# Mutating a minibinder against a peptidase protein

The target, a peptidase protein or possibly one domain of it: MKKKPLTEEQRRECLALKNIYLAKKKDLRLSQEKAGALMGGMSGAGVNHYLNGVNALNVQVASRFAKLLQVSVLDFSPRLAKEIDAMASRSTPPGDHPDQSINHAFDNDFLTNQPLELTSCEGEKAQNRIRPPSERDFVLIPVISIEPGDSGSLNDHMRIEGGQALPRKLIENLGVRPSHCVFIQSTNASMEPYIFEGDLVLIDQSERTIMDRMVYAFVGADSKVSLRRVSVQLSGQVVLRSDSQDKVRFPDENVSHADLGTLPVFGRVRWRMGGGGL

The starting binder, 69 residues long: SEEEALRRMEEVVEELERGDEEAVQEMFEVYLELMSTGVDDYRRFMRLYRRFQEVMDKFYEEEQRRRRR

The predicted pose of the binder on its target:
């Protein structure tokens, strides 16, 4: 898994190449997978390893990148450019030089005889208009747990348990930013029939100002999670309600005016999922 | 290990922030590895996650512009 460490010069060469790739990939309509295919069938992961300094560049690979990106090897690796020049000098007068044949796989098949190159361009256009779902079409949102306890900050009680994918279009329609969202599992029946015990609830942590009729998560000093619906009465009294009709187990809680600014709001509940009640 | 995976996640997030959209695949691989084992270092993970999602929002917005042309 871990490769032999690259020298500082080798890492610098990979970084320079990466900058050129980034600058040109949009104009040349490249992805790492497509670049790999055009460079003799290298996988997208293989291309990634060169661009990220996992694998050292060599003359063969550098020449393929230079041709693909329409630059000179000198633009990212003076070391390899010098080596190529030295190889060319040994083959003077110009003719087929056997030493240059160590790069022959790069010259033979990739750039001149690949009908796939033309088909790939057309295939990419069709794929962009009609394509299967990709990783970019989804958002992986952390599923967290908060363990009760009094020691340390709230963050010391939090763990990442897993992740839950949602379509990005769903996130857009909800009007939330993924960077502010987490999932927590509901642990009781207080919000039935809208949220059942065991359901995952999506919490937008950027929404900390309570509003009438909205559902919020609260995490108190004991790190215990409560889900409540806010009710603002005509008097201005704020009541934290459980949606459950069982008011013995899940009574409403009046919030004094003095306590409003100190409510331990964790965020607003924006989505729920689970099989409860089905 | 978690430390190795978090280190890799940070490297990939930096690549994404520099505009390397192709690092998304590697990000999902690292992210899925972390999700399969869980993460104890909540604060570090969430910092990296937020940076990752902010970059993904930018990529998504750019893709939407391309579709409107």
């Amino acid at each position: 898994m871990k490769k032999k460490p690259l020298t500082e010069e080798q890492r610098r060469e990979c970084l320079a190449l990466k900058n050129i790739y980034l600058a040109k990939k949009k104009d040349l309509r490249l992805s790492q997978e497509k670049a790999g295919a055009l460079m003799g069938g290298m996988s997208g992961a293989g291309v990634n390893h060169y661009l990220n300094g996992v694998n050292a560049l060599n003359v063969q690979v550098a020449s393929r990148f230079a041709k693909l990106l329409q630059v000179s090897v000198l633009d990212f690796s003076p070391r390899l450019a010098k080596e190529i020049d030295a190889m060319a000098s040994r083959s003077t007068p110009p003719g087929d030089h056997p030493d240059q044949s160590i790069n022959h796989a790069f010259d033979n098949d990739f750039l001149t005889n690949q009908p796939l190159e033309l088909t790939s361009c057309e295939g990419e256009k069709a794929q962009n208009r009609i394509r299967p779902p990709s990783e970019r079409d989804f958002v992986l949102i952390p599923v967290i747990s908060i363990e009760p306890g009094d020691s340390g900050s709230l963050n010391d009680h939090m763990r990442i348990e897993g992740g839950q994918a949602l379509p990005r279009k769903l996130i857009e329609n909800l009007g939330v930013r993924p960077s502010h969202c987490v999932f927590i599992q509901s642990t009781n029946a207080s919000m039935e029939p809208y949220i059942f015990e065991g359901d995952l609830v999506l919490i937008d942590q950027s929404e900390r100002t309570i509003m009438d009729r909205m559902v919020y998560a609260f995490v108190g000093a004991d790190s215990k999670v409560s889900l409540r619906r806010v009710s603002v009465q005509l008097s201005g009294q704020v009541v934290l309600r459980s949606d459950s009709q069982d008011k013995v187990r899940f009574p409403d809680e009046n919030v004094s005016h003095a306590d409003l600014g100190t409510l331990p709001v964790f965020g607003r509940v924006r989505w729920r999922m689970g099989g409860g009640g089905l | 290990s978690e430390e190795e995976a978090l280190r890799r996640m940070e490297e990939v997030v930096e690549e994404l922030e520099r505009g390397d959209e192709e690092a998304v695949q590697e990000m999902f691989e690292v992210y899925l590895e972390l999700m399969s084992t869980g993460v104890d270092d909540y604060r570090r993970f969430m910092r990296l996650y937020r940076r990752f999602q902010e970059v993904m929002d930018k990529f998504y917005e750019e893709e939407q512009r391309r579709r409107r042309r």

The site centres on target strands bearing Leu140, Pro142 and Ile160, bordered by Pro178, Ser179 and charged residues such as Lys25, Glu135, Arg136 and Arg159. The binder meets it with its second and third helices and nearby loops.

All structures and binding effects here are computed, not measured. Each variant is made from the reference, the best design so far, and compared with it. Mutations are always in the binder.

## Glutamate 22 to tyrosine, glutamine 53 to aspartate

Glu22 rests against target Tyr21 and Ser31, and Gln53 against target Pro178 and Ser179. What happens with a ring at the first position and an acid at the second?

The variant is predicted to bind much worse and is dropped. Tyr22 lies against target Gln32, Gly44, Ala45 and Asn48, while Asp53 hydrogen-bonds to Ser179. The binder shifts, and its Met35 and Met46 leave target Ile160. The new contacts probably cannot repay that lost hydrophobic packing.

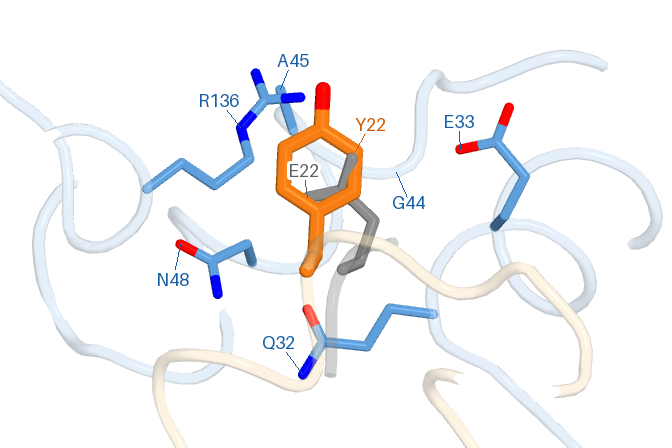
Glutamate 22 to tyrosine near target Gln32 and Asn48, with the old side chain gray, the new one orange and target residues blue. Only one of the repeated predictions is pictured each time, with dashes for its possible hydrogen bonds; the discussion ignores those that don't recur across predictions.

## Glutamate 26 to glycine, phenylalanine 45 to tyrosine

Glu26 only grazes target Asn48 and Asn52, while Phe45 sits on target Pro142 and Ile160. How do a missing side chain and an added hydroxyl fare?

Predicted binding is reduced, so the reference stays. Tyr45 keeps the same partners, but binder Val39 loses its backbone hydrogen bond to target Ile160. The hydroxyl may suit this nonpolar patch poorly, or glycine may loosen the second helix.

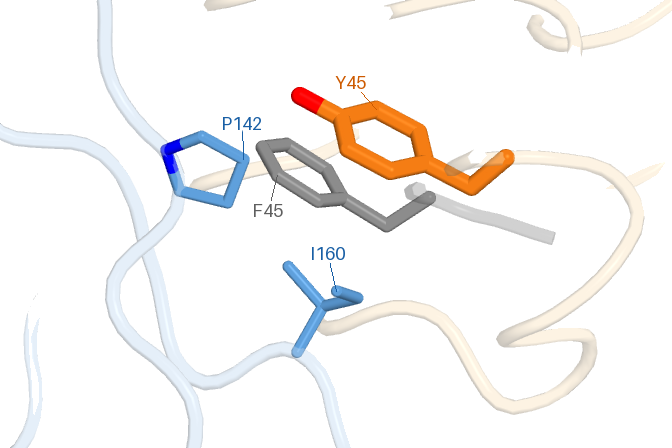
Phenylalanine 45 to tyrosine, beside target Pro142 and Ile160.

## Glutamine 25 to proline, tyrosine 31 to tryptophan

Gln25 has no lasting target contact. Tyr31 lies on target Leu140 and hydrogen-bonds to its backbone. What do proline and a larger ring do here?

This variant is a better predicted binder and becomes the reference. Pro25 touches target Glu135, and Trp31 spreads over target Leu140, Ile141, Pro142 and Gly163. Binder Tyr49 takes over bonding to the Leu140 backbone. Wider nonpolar coverage is a plausible cause, though either mutation could contribute.

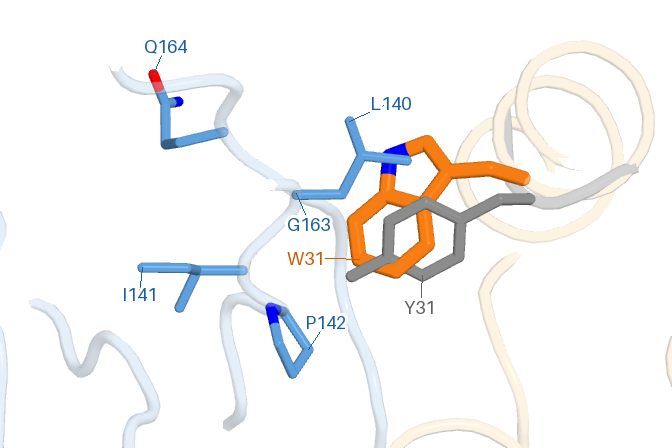
Tyrosine 31 to tryptophan, beside target Leu140, Ile141, Pro142 and Gly163.

## Glycine 38 to glutamine, glutamine 53 to phenylalanine

Gly38, in a loop, brushes target Arg159 and Ile160. Gln53 now bonds to the target's Leu140 backbone as well as touching Pro178 and Ser179. How does added bulk at both positions fare?

The model finds binding far less likely, and the variant is discarded. It cannot place the binder with confidence, so no contacts explain the result. Phenylalanine may crowd the target, or the loop may need glycine's flexibility.

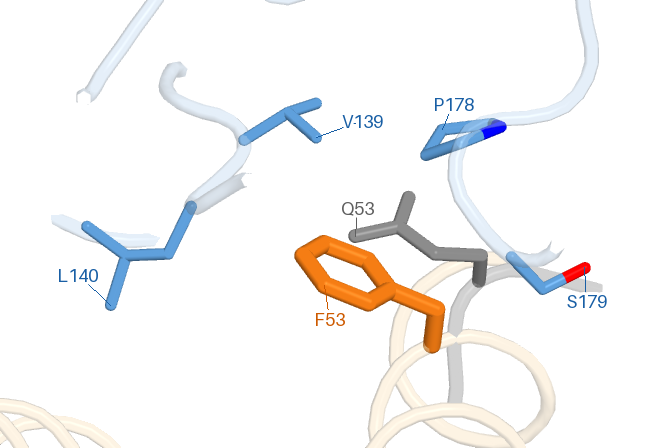
Glutamine 53 to phenylalanine, near target Leu140, Pro178 and Ser179.

## Valine 39 to isoleucine, arginine 43 to histidine, tyrosine 49 to arginine

Val39 holds target Ile160 through packing and a backbone hydrogen bond. Arg43 meets target Ser153, Asn155 and Asp156. Tyr49 covers target Leu140 and Pro142 and bonds to the backbones of Leu140 and Pro178. What follows from changing all three?

Predicted binding falls sharply, and the reference stands. Arg49 bonds to the target backbone at Pro178, Ser179 and Cys181 but leaves Leu140. In the shifted pose, Ile39 lacks the backbone bond and His43 lacks the salt bridge to Asp156. Losing the ring over a nonpolar surface is one likely cost among several.

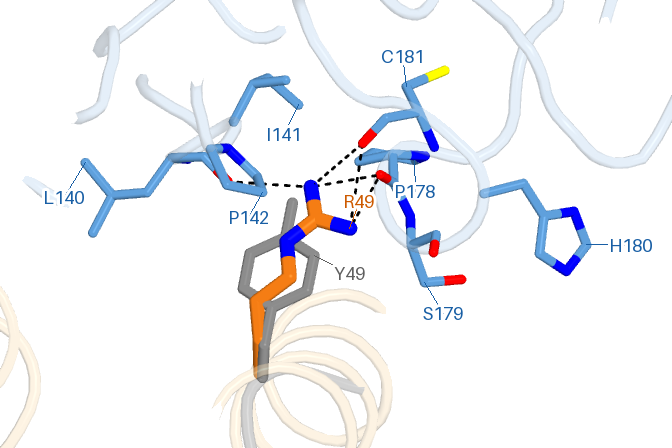
Tyrosine 49 to arginine, near target Leu140, Pro142, Pro178 and Cys181.

## Methionine 35 to threonine, glutamate 63 to aspartate

Met35 lies across target Ile160, Gly162 and Gly163, while Glu63 hardly reaches target Arg136. What does shortening both do?

Predicted binding is improved, and both mutations enter the reference. Thr35 keeps the glycines but gives up Ile160, and Asp63 remains marginal. The contacts offer no clear explanation, though a compact residue may sit more easily against exposed glycine backbone.

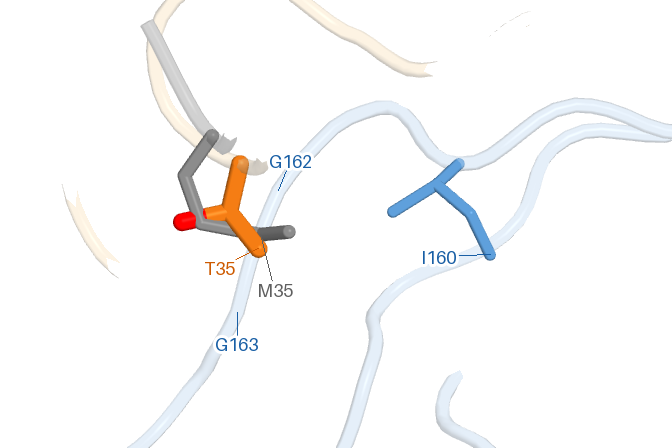
Methionine 35 to threonine, beside target Ile160, Gly162 and Gly163.

## Glutamate 26 to leucine, phenylalanine 28 to glutamate, tryptophan 31 to phenylalanine

Glu26 is peripheral, Phe28 rests on target Glu135 and Leu140, and Trp31 spans target Leu140 to Pro142 and Gly163. How does this reworked second helix compare?

It makes a poorer predicted binder and is set aside. The pose moves, Leu26 finds no stable partner, Glu28 sits near target Glu135, and Phe31 misses target Ile141. Repulsion between the acids and reduced ring coverage are both plausible costs.

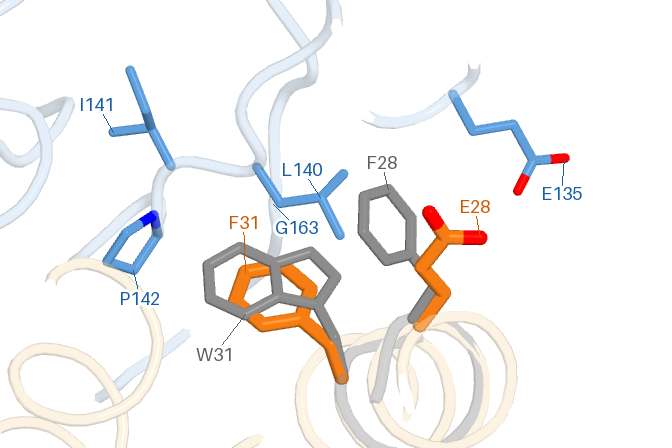
Tryptophan 31 to phenylalanine and phenylalanine 28 to glutamate, near target Glu135, Leu140 and Ile141.

## Tyrosine 42 to glutamine, glutamine 53 to valine

Tyr42 nestles among target Ile144, Met158, Arg159 and Ile160. Gln53 touches target Pro178 and bonds to the Leu140 backbone. What if glutamine and valine take their places?

The variant is predicted to bind worse and is not kept. Gln42 retains only Ile160, while Val53 meets Pro178 and Ser179 without the hydrogen bond. A narrow polar side chain probably cannot replace the ring on this largely hydrophobic patch.

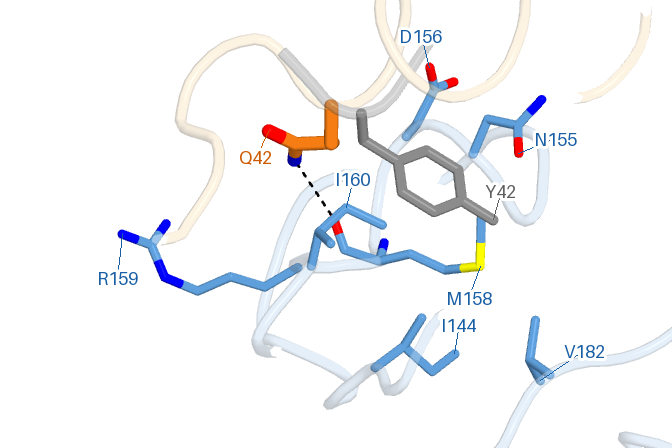
Tyrosine 42 to glutamine, near target Ile144, Met158, Arg159 and Ile160.

## Tyrosine 42 to methionine, phenylalanine 59 to glycine

Tyr42 occupies that same patch, and Phe59 leans on target Arg136. What comes of exchanging these rings for methionine and glycine?

By the model, this variant is much less likely to bind, so the reference holds. Met42 reaches only Met158 and Arg159, and Gly59 scarcely meets Arg136. Binder Val39 and Asp40 lose their bonds to target Ile160 and Arg159. Position 42 may need a ring's breadth, although glycine could also weaken the third helix.

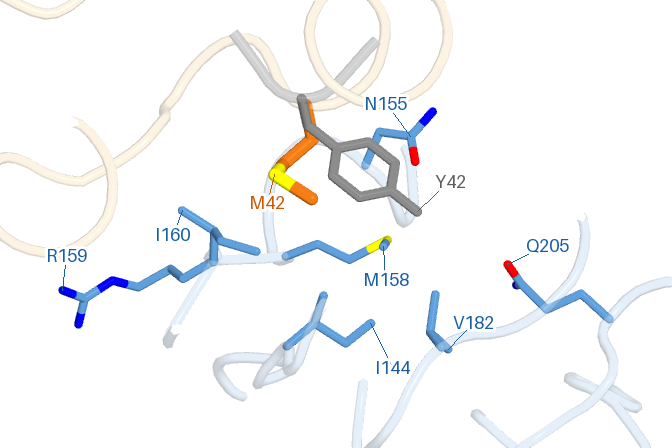
Tyrosine 42 to methionine, near target Ile144, Met158, Arg159 and Ile160.

## Glutamate 26 to valine, phenylalanine 28 to leucine

Glu26 skims target Asn48 and Asn52, and Phe28 contacts target Glu135 and Leu140. Do aliphatic replacements make a difference?

Predicted binding is essentially unchanged, and the reference is retained. Despite a shift in pose, Leu28 keeps both partners, while Val26 has no persistent contact. Position 28 seems to accept a nonpolar side chain with or without a ring.

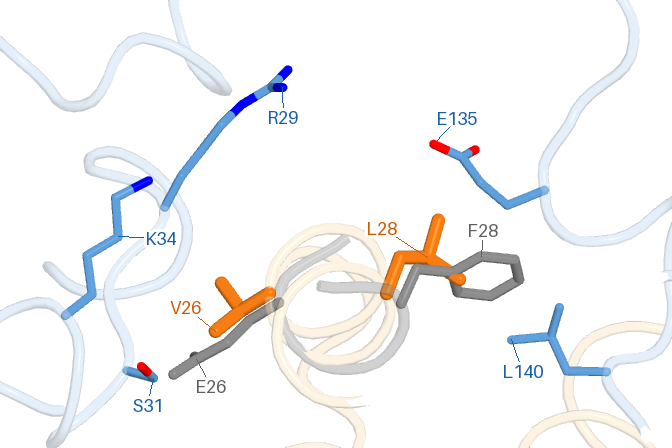
Phenylalanine 28 to leucine and glutamate 26 to valine, with target Ser31, Glu135 and Leu140.

## Glutamate 3 to arginine, glutamate 22 to aspartate, glutamine 53 to alanine

Glu3, in the first helix, makes no regular target contact. Glu22 touches target Ser31, and Gln53 still meets target Leu140 and Pro178. What do a charge reversal and two shorter side chains bring?

The variant is predicted to bind better and takes over as the reference. Arg3 stays out of the interface. Asp22 forms a salt bridge with target Lys25 and hydrogen bonds to Tyr21 and the Gln32 backbone. Ala53 sits against target Pro178 and Ser179, and binder Tyr49 gains packing on Ile141 and Pro178. The short acid probably suits its polar neighbours, and alanine may allow a closer fit, but their effects cannot be separated.

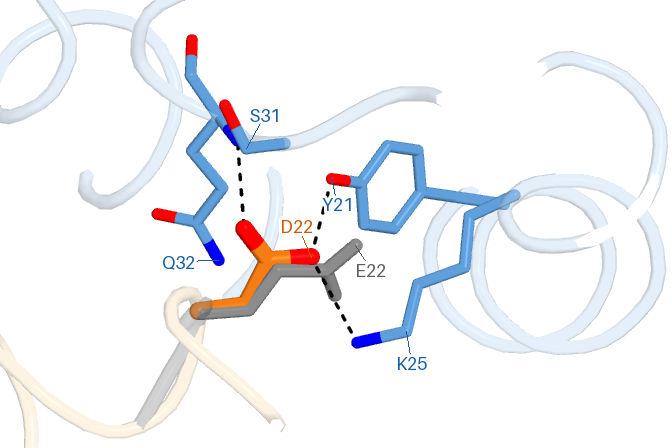
Glutamate 22 to aspartate, among target Tyr21, Lys25, Ser31 and Gln32.

## Glutamate 21 to leucine, aspartate 40 to isoleucine, arginine 50 to valine

Glu21 and Asp40 form salt bridges with target Arg136 and Arg159, respectively, and Arg50 rests on target Ser179. What happens when all three turn nonpolar?

The result is a poorer predicted binder, which is left behind. Each new residue touches its old partner, but both salt bridges vanish, as does the one from binder Asp20 to target Lys25. Packing alone appears to be a weak substitute for charge pairing here.

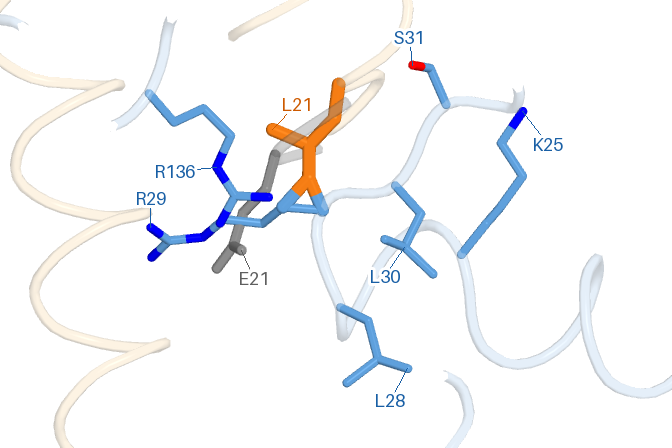
Glutamate 21 to leucine, near target Lys25 and Arg136.

## Methionine 46 to histidine, arginine 50 to methionine

Met46 lies on target Pro142 and Ile160, and Arg50 on target Ser179. How do histidine and methionine serve in their places?

Predicted binding is greatly reduced, and neither mutation is kept. Met50 still touches Ser179, but His46 makes no sustained contact. Binder Tyr42 also loses target Ile144 and Arg159, and binder Phe45 loses Pro142. A polar ring probably disrupts this hydrophobic cluster.

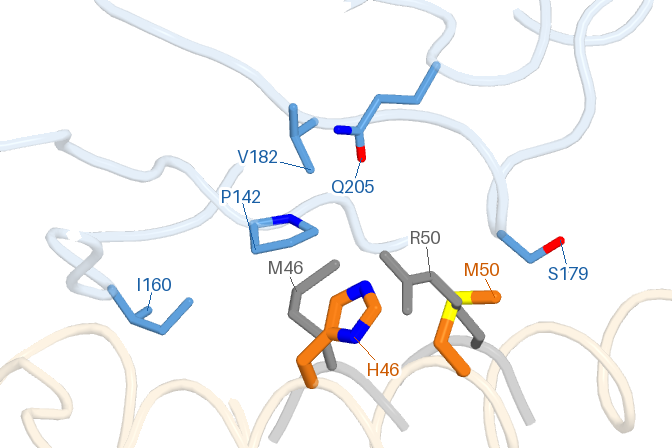
Methionine 46 to histidine and arginine 50 to methionine, near target Pro142, Ile160 and Ser179.

## Threonine 35 to lysine, tyrosine 49 to methionine, arginine 67 to tyrosine

Thr35 touches target Gly162 and Gly163. Tyr49 covers target Leu140 to Pro142 and Pro178, with hydrogen bonds to the backbone. Arg67 sits near the like charge of target Arg131. How does this combination fare?

It is a far poorer predicted binder and is dropped. Tyr67 settles against Arg131, but the pose shifts, Lys35 loses the glycines and Met49 keeps only Pro142. Binder Val39 and Asp40 lose their bonds to the target too. These losses likely outweigh any relief from repulsion.

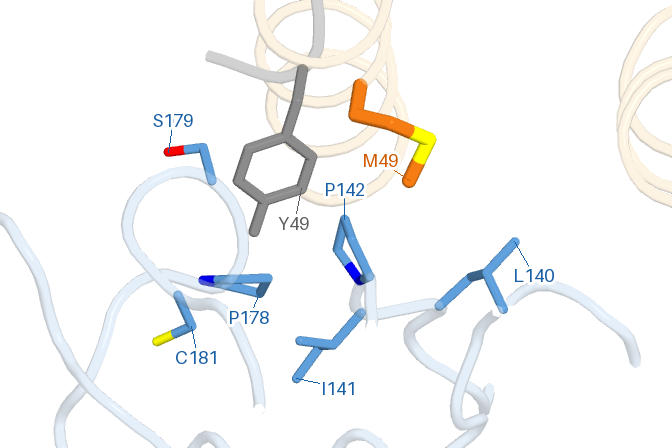
Tyrosine 49 to methionine, near target Leu140, Ile141, Pro142 and Pro178.

## The final design and what the target wants

The best design overall: SEREALRRMEEVVEELERGDEDAVPEMFEVWLELTSTGVDDYRRFMRLYRRFAEVMDKFYEEDQRRRRR

It carries Arg3, Asp22, Pro25, Trp31, Thr35, Ala53 and Asp63. It is predicted to bind far better than the start, with a confidently modelled interface.

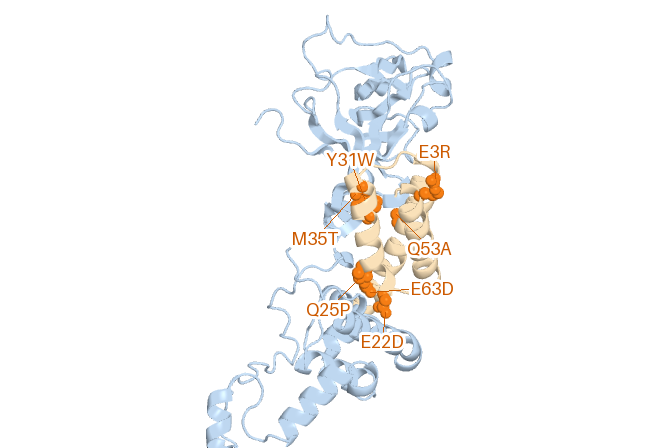
The whole final complex, with the target pale blue, the binder pale orange and side chains that differ from the start as orange spheres.

Since the mutations came in groups, preferences at single positions are inferences. The predictions favor a hydrophobic core of binder Trp31, Tyr42, Phe45, Met46 and Tyr49 over target Leu140, Pro142, Ile144 and Ile160. Tyr49 supplies both a ring and hydrogen bonds to the target backbone, and binder Val39 pairs its backbone with Ile160. Binder position 28 takes phenylalanine or leucine, while compact residues suit 35 and 53: threonine against the target's glycines, alanine against Pro178.

Around this core, the predictions favor binder acids facing target bases: Asp20 and Asp22 at Lys25, Glu21 at Arg136, Asp40 at Arg159, and Asp57 at Arg168 and Arg177. They argue against shrinking the core rings, adding polar groups to the core, placing bulk at 22 or 53, setting an acid beside target Glu135, and trading salt bridges for nonpolar contact.